Mutational analysis of a minibinder against a DUF1320 domain-containing protein

The starting design is a 94-residue minibinder that lays a β-sheet across a largely helical surface of its target, a DUF1320 domain-containing protein from Alphaproteobacteria. All structures here are computed, so every effect on binding is a prediction and not a measurement.

Target sequence: MDQTEAPFADILAFSDGLFTRDDAALADFGEAEALALLDSGEAILEAWLEAHDQVPTDKKVEGFRLLALHKQAARGNPSFNACRETCRELVYHYNLIVLEPSDVDRGQRIRLAAMVLKHLALFVGGKLEESGLGDFCCSSRPIRQTELLDPHQNV

Starting binder sequence: NDENEFEIEVNGRKYVVFLKMFAKSPSGYAFFFFVNYEDDLDGLFVVMFFLDKDFKAKRLSVRVSKGRVYEISEDSIEKIVERIIEFARERLSR

This is the structural model for those sequences.
């Protein structure tokens, strides 16, 4: 498969698999699968830290290792302060998924979480393939350079 | 031209809205937006939702960045979100 060299190919496949399931297929989505969303986000940030010669922390911020890993990356050299809100959004949806198991729209919450994870994978993967750091911010820069990896063109 | 972003002024403050991603799902199109003050690199709030086949927004999720809730009123958020949903509808109409 041509994607074996793409950054985070397994995570992209996982997020796409969740995103394309209908609500009936998501009825069995349990806490273990919800943890896989967080674990995948952590793996993305671990890859960033390791690519920049850092040892990923085991600490937690607000109960989440994902947030501690992003905090570590934001303080690093070079600093990686992008995707803070993406990481917090993933935690937000994870919490809603596990705390509201009877939500009639739970399948859509899961799909939104999968989309957040996919965005994190594409953004960090793109940054790892580029020699430059940091000027593509999730929140403040045109995303034209990443459109080849962005699924918004599938309409 | 900015198929993925737009500017808006609400209650005397200027914002930039960024479409970070959208994708089709079995239940409709999912949209993922960030909102910043103009020229601010730090995110102010996040908006996510689906548009169903009737172009109704479903599962609307609005999250203001930690520590910034007091910087923006609910009225301003509501007006920005209304424009975001219109933008998303226009995007699907192309």
């Amino acid at each position: 498969m041509d994607q074996t060299e793409a950054p985070f190919a397994d995570i992209l496949a996982f997020s796409d698999g969740l995103f394309t399931r209908d609500d009936a297929a998501l009825a069995d989505f349990g806490e273990a699968e919800a943890l896989a969303l967080l674990d995948s986000g952590e793996a993305i940030l671990e890859a960033w830290l390791e690519a920049h010669d850092q040892v990923p922390t085991d600490k937690k911020v607000e109960g989440f290792r994902l947030l501690a890993l992003h905090k570590q990356a934001a303080r690093g050299n070079p600093s990686f302060n992008a995707c803070r809100e993406t990481c917090r959004e993933l935690v937000y949806h994870y919490n809603l998924i596990v705390l509201e198991p009877s939500d009639v729209d739970r399948g859509q919450r899961i799909r939104l979480a999968a989309m957040v994870l996919k965005h994190l994978a594409l953004f960090v993967g793109g940054k790892l393939e580029e020699s430059g750091l940091g000027d593509f911010c999730c929140s403040s820069r045109p995303i034209r350079q990443t459109e080849l990896l962005d699924p918004h063109q599938n309409v | 031209n900015d198929e993925n972003e737009f500017e808006i002024e609400v209650n005397g403050r200027k914002y930039v809205v960024f479409l970070k991603m959208f994708a089709k799902s079995p239940s409709g199109y999912a949209f993922f937006f960030f909102v910043n003050y103009e020229d601010d690199l730090d995110g102010l709030f996040v908006v996510m939702f689906f548009l169903d086949k009737d172009f109704k927004a479903k599962r609307l999720s609005v999250r203001v960045s930690k520590g910034r809730v007091y910087e923006i009123s609910e009225d301003s958020i509501e007006k920005i979100v209304e424009r975001i949903i219109e933008f998303a509808r226009e995007r699907l109409s192309r």

Binder Met21, Phe32, Met48 and Phe50 cover a patch that includes target Leu112, Met115, Val116 and His119. Binder Arg59, Arg63 and Lys66 form salt bridges nearby. Each trial mutates the best binder so far, called the template, and is compared with it.

Trial 1. The mutations are p.Met21Glu and p.Leu41Pro. Met21, on strand 2, lies against target Met115, Lys118 and His119, while loop residue Leu41 grazes target Ser139 and Arg141. The variant's predicted grip is far looser than before, and the template stays. No reliable binding geometry emerges. Burying a carboxylate may be costly, or proline may distort the loop.

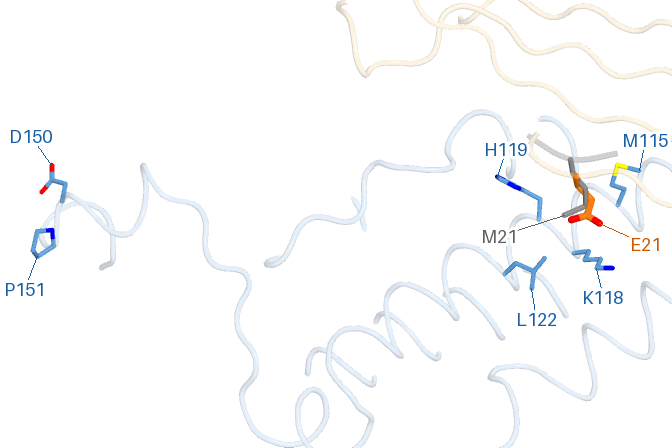
Position of p.Met21Glu near target Met115, Lys118 and His119, with the old side chain gray, the new one orange and target residues blue. Throughout, dashed lines are the polar contacts of just the one model drawn; the discussion ignores those that don't recur across predictions.

Trial 2. This trial pairs p.Phe34Gln on strand 3 with p.Met48Ser on strand 4. Phe34 touches target Glu85, and Met48 spans target Glu89, His93, Leu112 and Val116. Following these mutations, predicted binding is enhanced, and the variant becomes the template. Gln34 still meets target Glu85, while Ser48 packs only against target Leu112. The binder shifts, bringing its Lys20 and Phe32 to target Thr86. Smaller or more polar side chains may let the sheet settle better beside the target's glutamates.

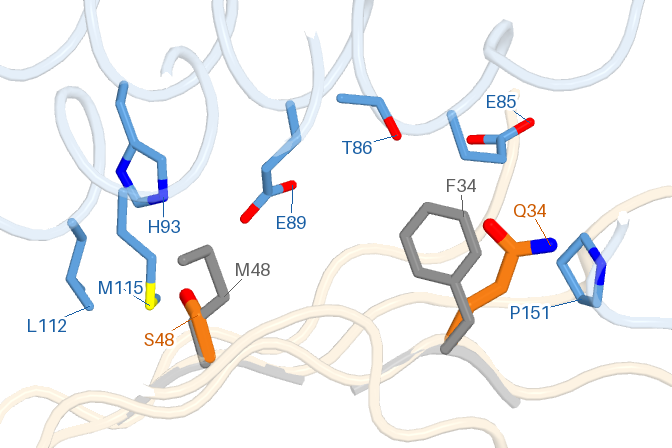
Positions of p.Met48Ser and p.Phe34Gln, with target Glu85, Glu89, His93 and Leu112.

Trial 3. Here p.Asn36Thr accompanies p.Phe50Gln. Asn36, on strand 3, has no persistent target contact, whereas Phe50, on strand 4, rests on target Gln108, Arg111 and Leu112. In short, binding is likely much worse, and the template is kept. Thr36 also stays clear of the target. Gln50 hydrogen-bonds to target Gln108 but gives up the other contacts, suggesting that a polar bond poorly replaces hydrophobic cover here.

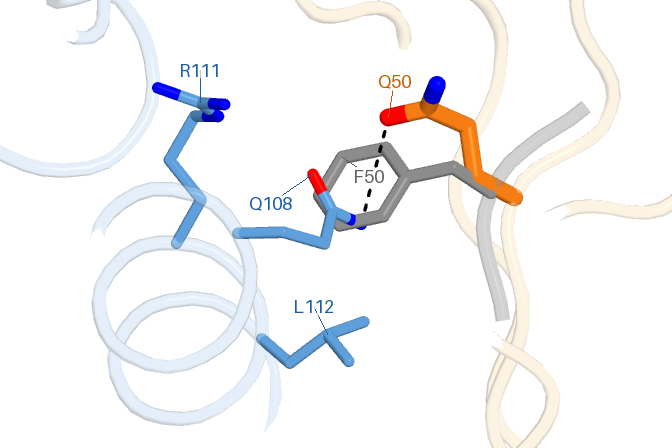
Position of p.Phe50Gln, with target Gln108, Arg111 and Leu112.

Trial 4. The mutations are p.Ser27Tyr and p.Phe31Met. Loop residue Ser27 brushes target Gln108 and Arg111, and Phe31, on strand 3, brushes target Met115. The variant is predicted to be a severely compromised binder and is set aside. It cannot be placed with confidence. The slight original contacts do not explain this, although tyrosine could crowd the loop or methionine could unsettle the fold.

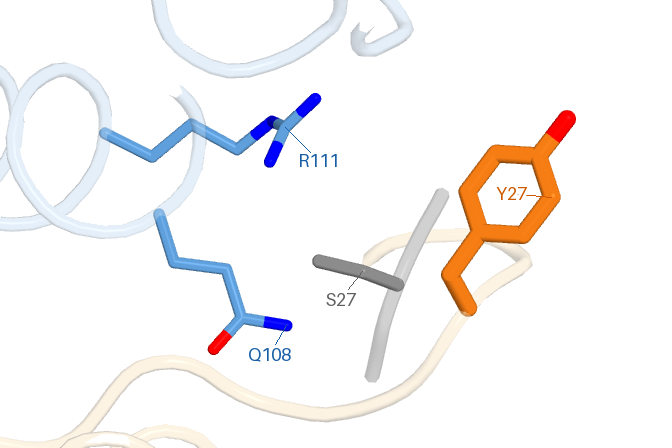
The p.Ser27Tyr variant overlaid on the template's pose, with target Gln108 and Arg111.

Trial 5. This trial combines p.Ala23Met with p.Ser65Ala. Ala23, on strand 2, touches target Phe19, and loop residue Ser65 hydrogen-bonds to target Arg84 and Glu85. The predicted affinity exceeds that of the template, and both mutations are carried forward. The binder shifts, and Met23 reaches target Phe19, Met115 and Lys118, while Ala65 only skims target Glu85. The wider packing plausibly outweighs the lost hydrogen bonds, though neither mutation is tested alone.

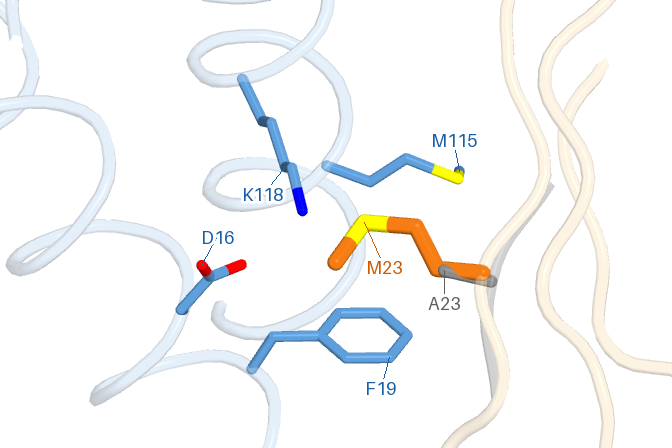
Position of p.Ala23Met, with target Phe19, Met115 and Lys118.

Trial 6. The reversion p.Met23Ala is paired with p.Ala30Asn. Met23 covers target Phe19, Met115 and Lys118, and Ala30, on strand 3, sits against target Phe19 and Met115. Predicted binding trails far behind that of the template, which is retained. No dependable pose is found. Since earlier templates accommodate Ala23, a polar amide forced against hydrophobic residues at position 30 may add to the cost of losing methionine.

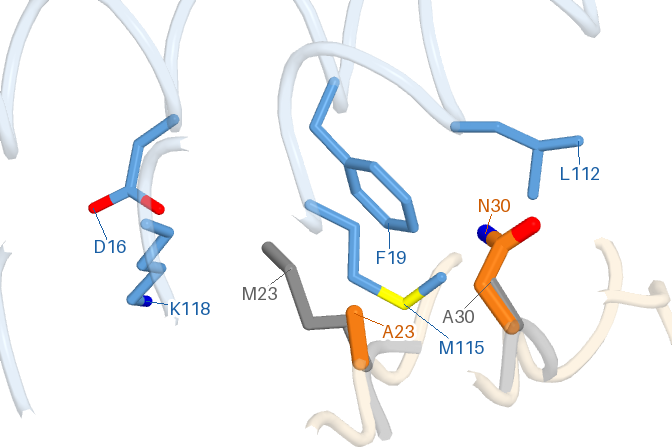
The p.Met23Ala and p.Ala30Asn variant overlaid on the template's pose, with target Phe19, Met115 and Lys118.

Trial 7. The mutations are p.Phe32Ile and p.Leu41Asp. Phe32, on strand 3, contacts target Thr86, Glu89, Met115 and Val116, while Leu41 grazes target Ser140. The modelled grip is much looser than before, so the template stands. In a shifted pose, Ile32 meets only target Leu112 and Met115, and Asp41 forms a backbone hydrogen bond with target Ser140. The shorter, branched isoleucine probably cannot fill the ring's place, though the added charge may also matter.

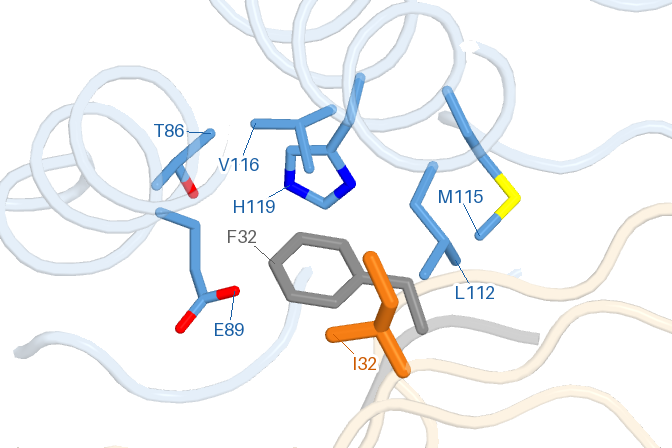
Position of p.Phe32Ile, with target Thr86, Glu89, Leu112, Met115 and Val116.

Trial 8. Here p.Lys24Glu joins p.Ser48Asn. Lys24, on strand 2, lightly touches target Phe19, and Ser48 now only skims target Glu89, His93 and Leu112. After these mutations, predicted binding is essentially unaltered, and neither is adopted. Glu24 remains peripheral. Asn48 hydrogen-bonds to target Glu89 and packs against Leu112, but binder Phe32 loses its contact with that glutamate, so the effects may cancel.

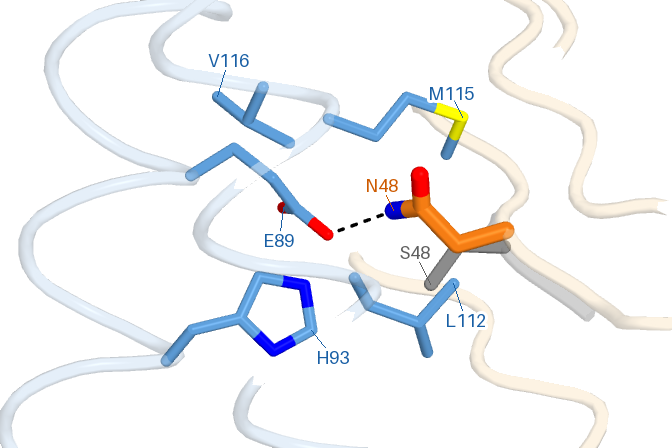
Position of p.Ser48Asn, with target Glu89, His93 and Leu112.

Trial 9. This trial makes p.Lys20Leu and p.Met23Glu, both on strand 2. Lys20 hydrogen-bonds to target Thr86 and meets target His119 through packing and a backbone hydrogen bond. Met23 covers target Phe19, Met115 and Lys118. In brief, there is likely no change in binding, and the template stays. Leu20 preserves only the interactions with target His119. Glu23 forms a salt bridge with target Lys118, perhaps compensating for leaving target Met115 and approaching the negatively charged target Asp16.

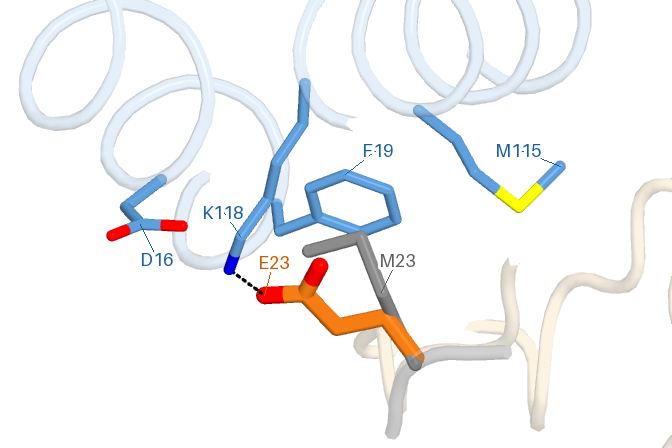
Position of p.Met23Glu, with target Asp16, Phe19, Met115 and Lys118.

Trial 10. The mutations are p.Phe50Tyr and p.Arg63Val. Phe50 rests on target Gln108 and Leu112. Arg63, on strand 5, forms salt bridges with target Glu85 and Glu89, hydrogen-bonds to the former's backbone and lies along target Arg88 and Tyr92. The variant is expected to be a greatly compromised binder and is dropped. Its placement is unresolved. Valine can replace none of arginine's polar interactions, which is the likelier cause, although the tyrosine hydroxyl may contribute.

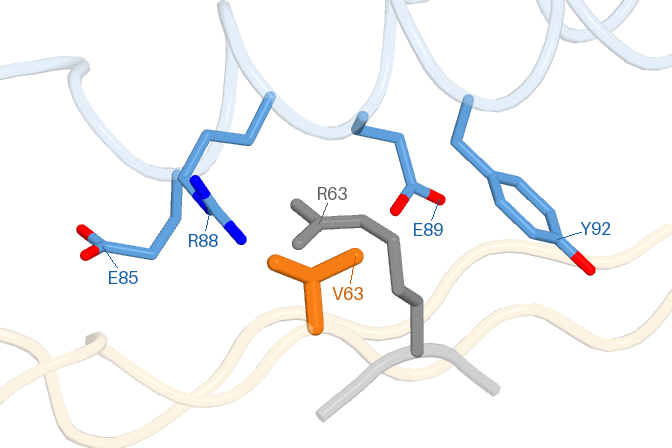
Position of p.Arg63Val, with target Glu85, Arg88, Glu89 and Tyr92.

Trial 11. Here p.Leu41Arg accompanies p.Val46Asn. Leu41 grazes target Ser140, and Val46, on strand 4, grazes target Glu85 and Glu89. The computed affinity falls far short of the template's, and both mutations are discarded. The binder moves, with Arg41 brushing target Asp150 and His152 and Asn46 hydrogen-bonding to target Glu89. Binder Asp42 loses a hydrogen bond to target Asn81, and binder Arg59 approaches the like-charged target Arg109. Both changes also occur in trial 7, hinting at a less favorable seating.

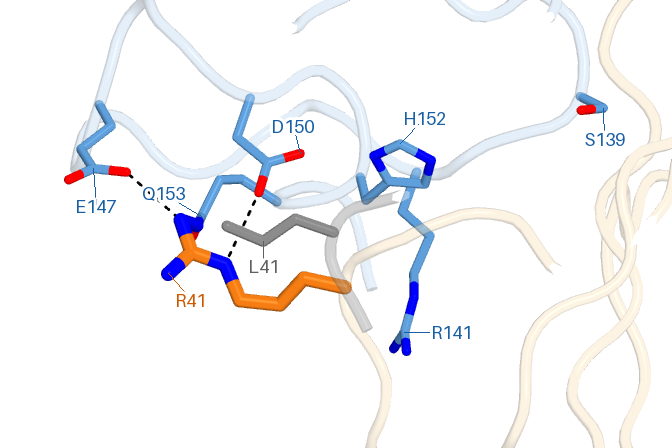
Position of p.Leu41Arg, with target Ser139, Arg141, Asp150 and His152.

Trial 12. This trial combines p.Lys20Leu, p.Ala30Gly and p.Arg59Leu. Lys20 engages target Thr86 and His119, and Ala30 touches target Phe19 and Met115. Arg59, on strand 5, lies against target Gln108 and forms a salt bridge with target Asp105. Predicted binding surpasses that of the template, which this variant replaces. Leu20 keeps its hold on target His119, Gly30 makes only faint contact, and Leu59 has no lasting partner. The binder reseats so that Ser48 hydrogen-bonds to target Glu89 and His93 and Phe50 reaches target Phe19. This new fit may explain the gain, which cannot be assigned to one mutation.

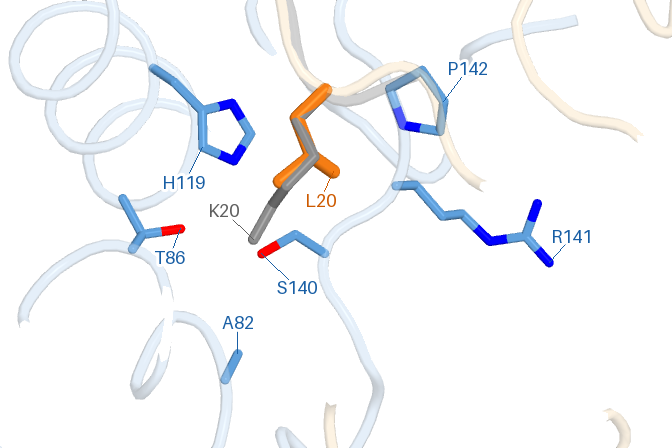
Position of p.Lys20Leu, with target Thr86 and His119.

Trial 13. The mutations are p.Gly30Phe and p.Ala65Lys. Gly30 lies just within reach of target Phe19, Leu112 and Met115, and Ala65 rests on target Glu85. The predicted grip is looser than before, and the template is kept. Phe30 packs broadly, extending to target Gln108 and Arg111, but binder Phe18, Leu20 and Pro26 lose packing elsewhere. The ring may prop the sheet away from the target, while Lys65 brings a positive charge close to target Arg84.

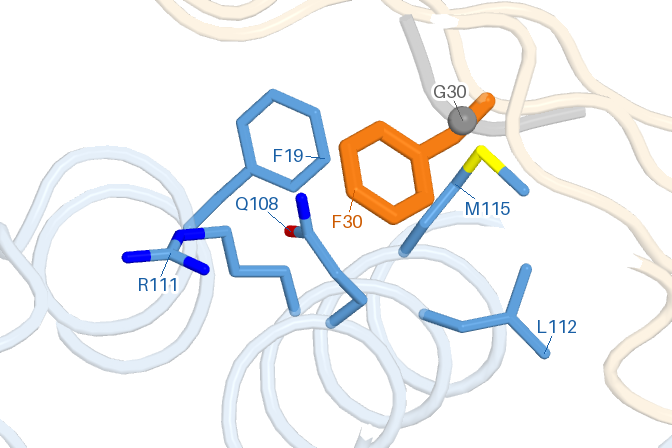
Position of p.Gly30Phe, with target Phe19, Gln108, Arg111, Leu112 and Met115.

Trial 14. Here p.Leu20Asn, p.Phe22Met and p.Leu41Ile are made together. Leu20 contacts target His119, Phe22 on strand 2 skims target Met115, and Leu41 touches target Cys138. With these mutations, predicted binding is about the same, and the template stays. Asn20 retains the packing and backbone hydrogen bond, Met22 remains marginal, and Ile41 loses steady contact. Position 20 probably tolerates varied side chains because its bond to target His119 involves the backbone.

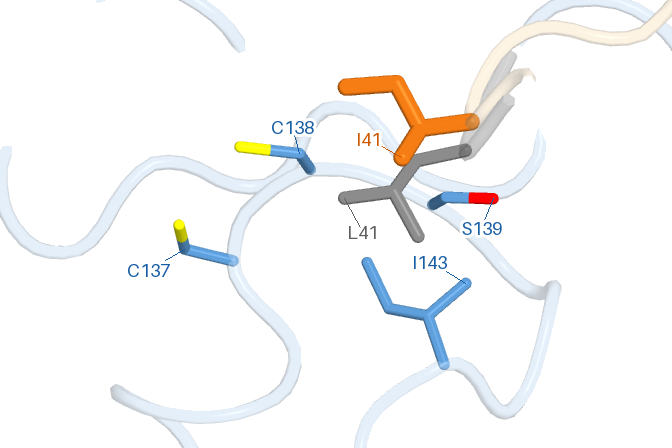
Position of p.Leu41Ile, with target Cys137, Cys138 and Ser139.

Trial 15. This trial pairs p.Lys24Arg with p.Phe50Met. Lys24 brushes target Phe19 and Thr20, and Phe50 covers target Phe19, Gln108, Arg111 and Leu112. Put briefly, binding is likely unchanged, and neither mutation is kept. Arg24 makes the same slight contacts, while Met50 retains target Gln108 and Leu112. Read with trial 3, this suggests that hydrophobic cover of that leucine matters more than an aromatic ring.

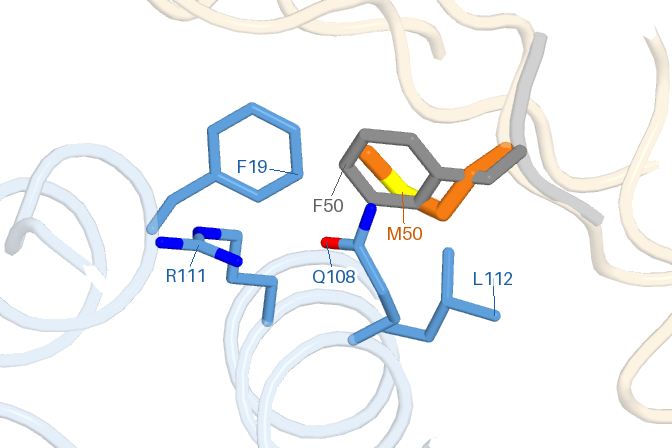
Position of p.Phe50Met, with target Phe19, Gln108, Arg111 and Leu112.

The best design overall comes from trial 12 and carries p.Lys20Leu, p.Ala23Met, p.Ala30Gly, p.Phe34Gln, p.Met48Ser, p.Arg59Leu and p.Ser65Ala. It is predicted to bind far better than the starting design, with a confidently modelled interface.

Final binder sequence: NDENEFEIEVNGRKYVVFLLMFMKSPSGYGFFFQVNYEDDLDGLFVVSFFLDKDFKAKLLSVRVAKGRVYEISEDSIEKIVERIIEFARERLSR

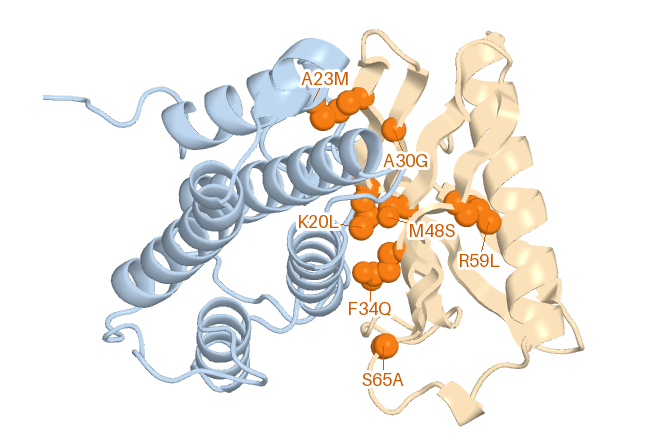
The final complex, with the target pale blue, the binder pale orange and side chains that differ from the start as orange spheres.

The predictions favor a sheet that seats closely on the target's helices, although every preference is inferred from combined mutations. Hydrophobic binder residues carry much of the interface: Met21 against target Met115, Lys118 and His119, Phe32 against target Thr86, Glu89 and Val116, and phenylalanine or methionine at position 50 against target Leu112. Binder position 23 suits a longer side chain reaching target Phe19 and Lys118, whereas position 30 suits glycine or alanine. The target's acidic patch favors binder Arg63 bridging Glu85 and Glu89, with a small polar residue at binder position 48 near target Glu89 and His93. Binder positions 20 and 24 appear permissive.

The predictions argue against charge at binder position 21, bulk at 27 or 30, polar groups at 30 or 50, and loss of Phe32 or Arg63. Proline or charge at binder position 41, asparagine at 46 and a positive charge near target Arg84 also appear only in variants predicted to bind worse. A new hydrogen bond or broader local packing is no sure gain when it costs contacts elsewhere.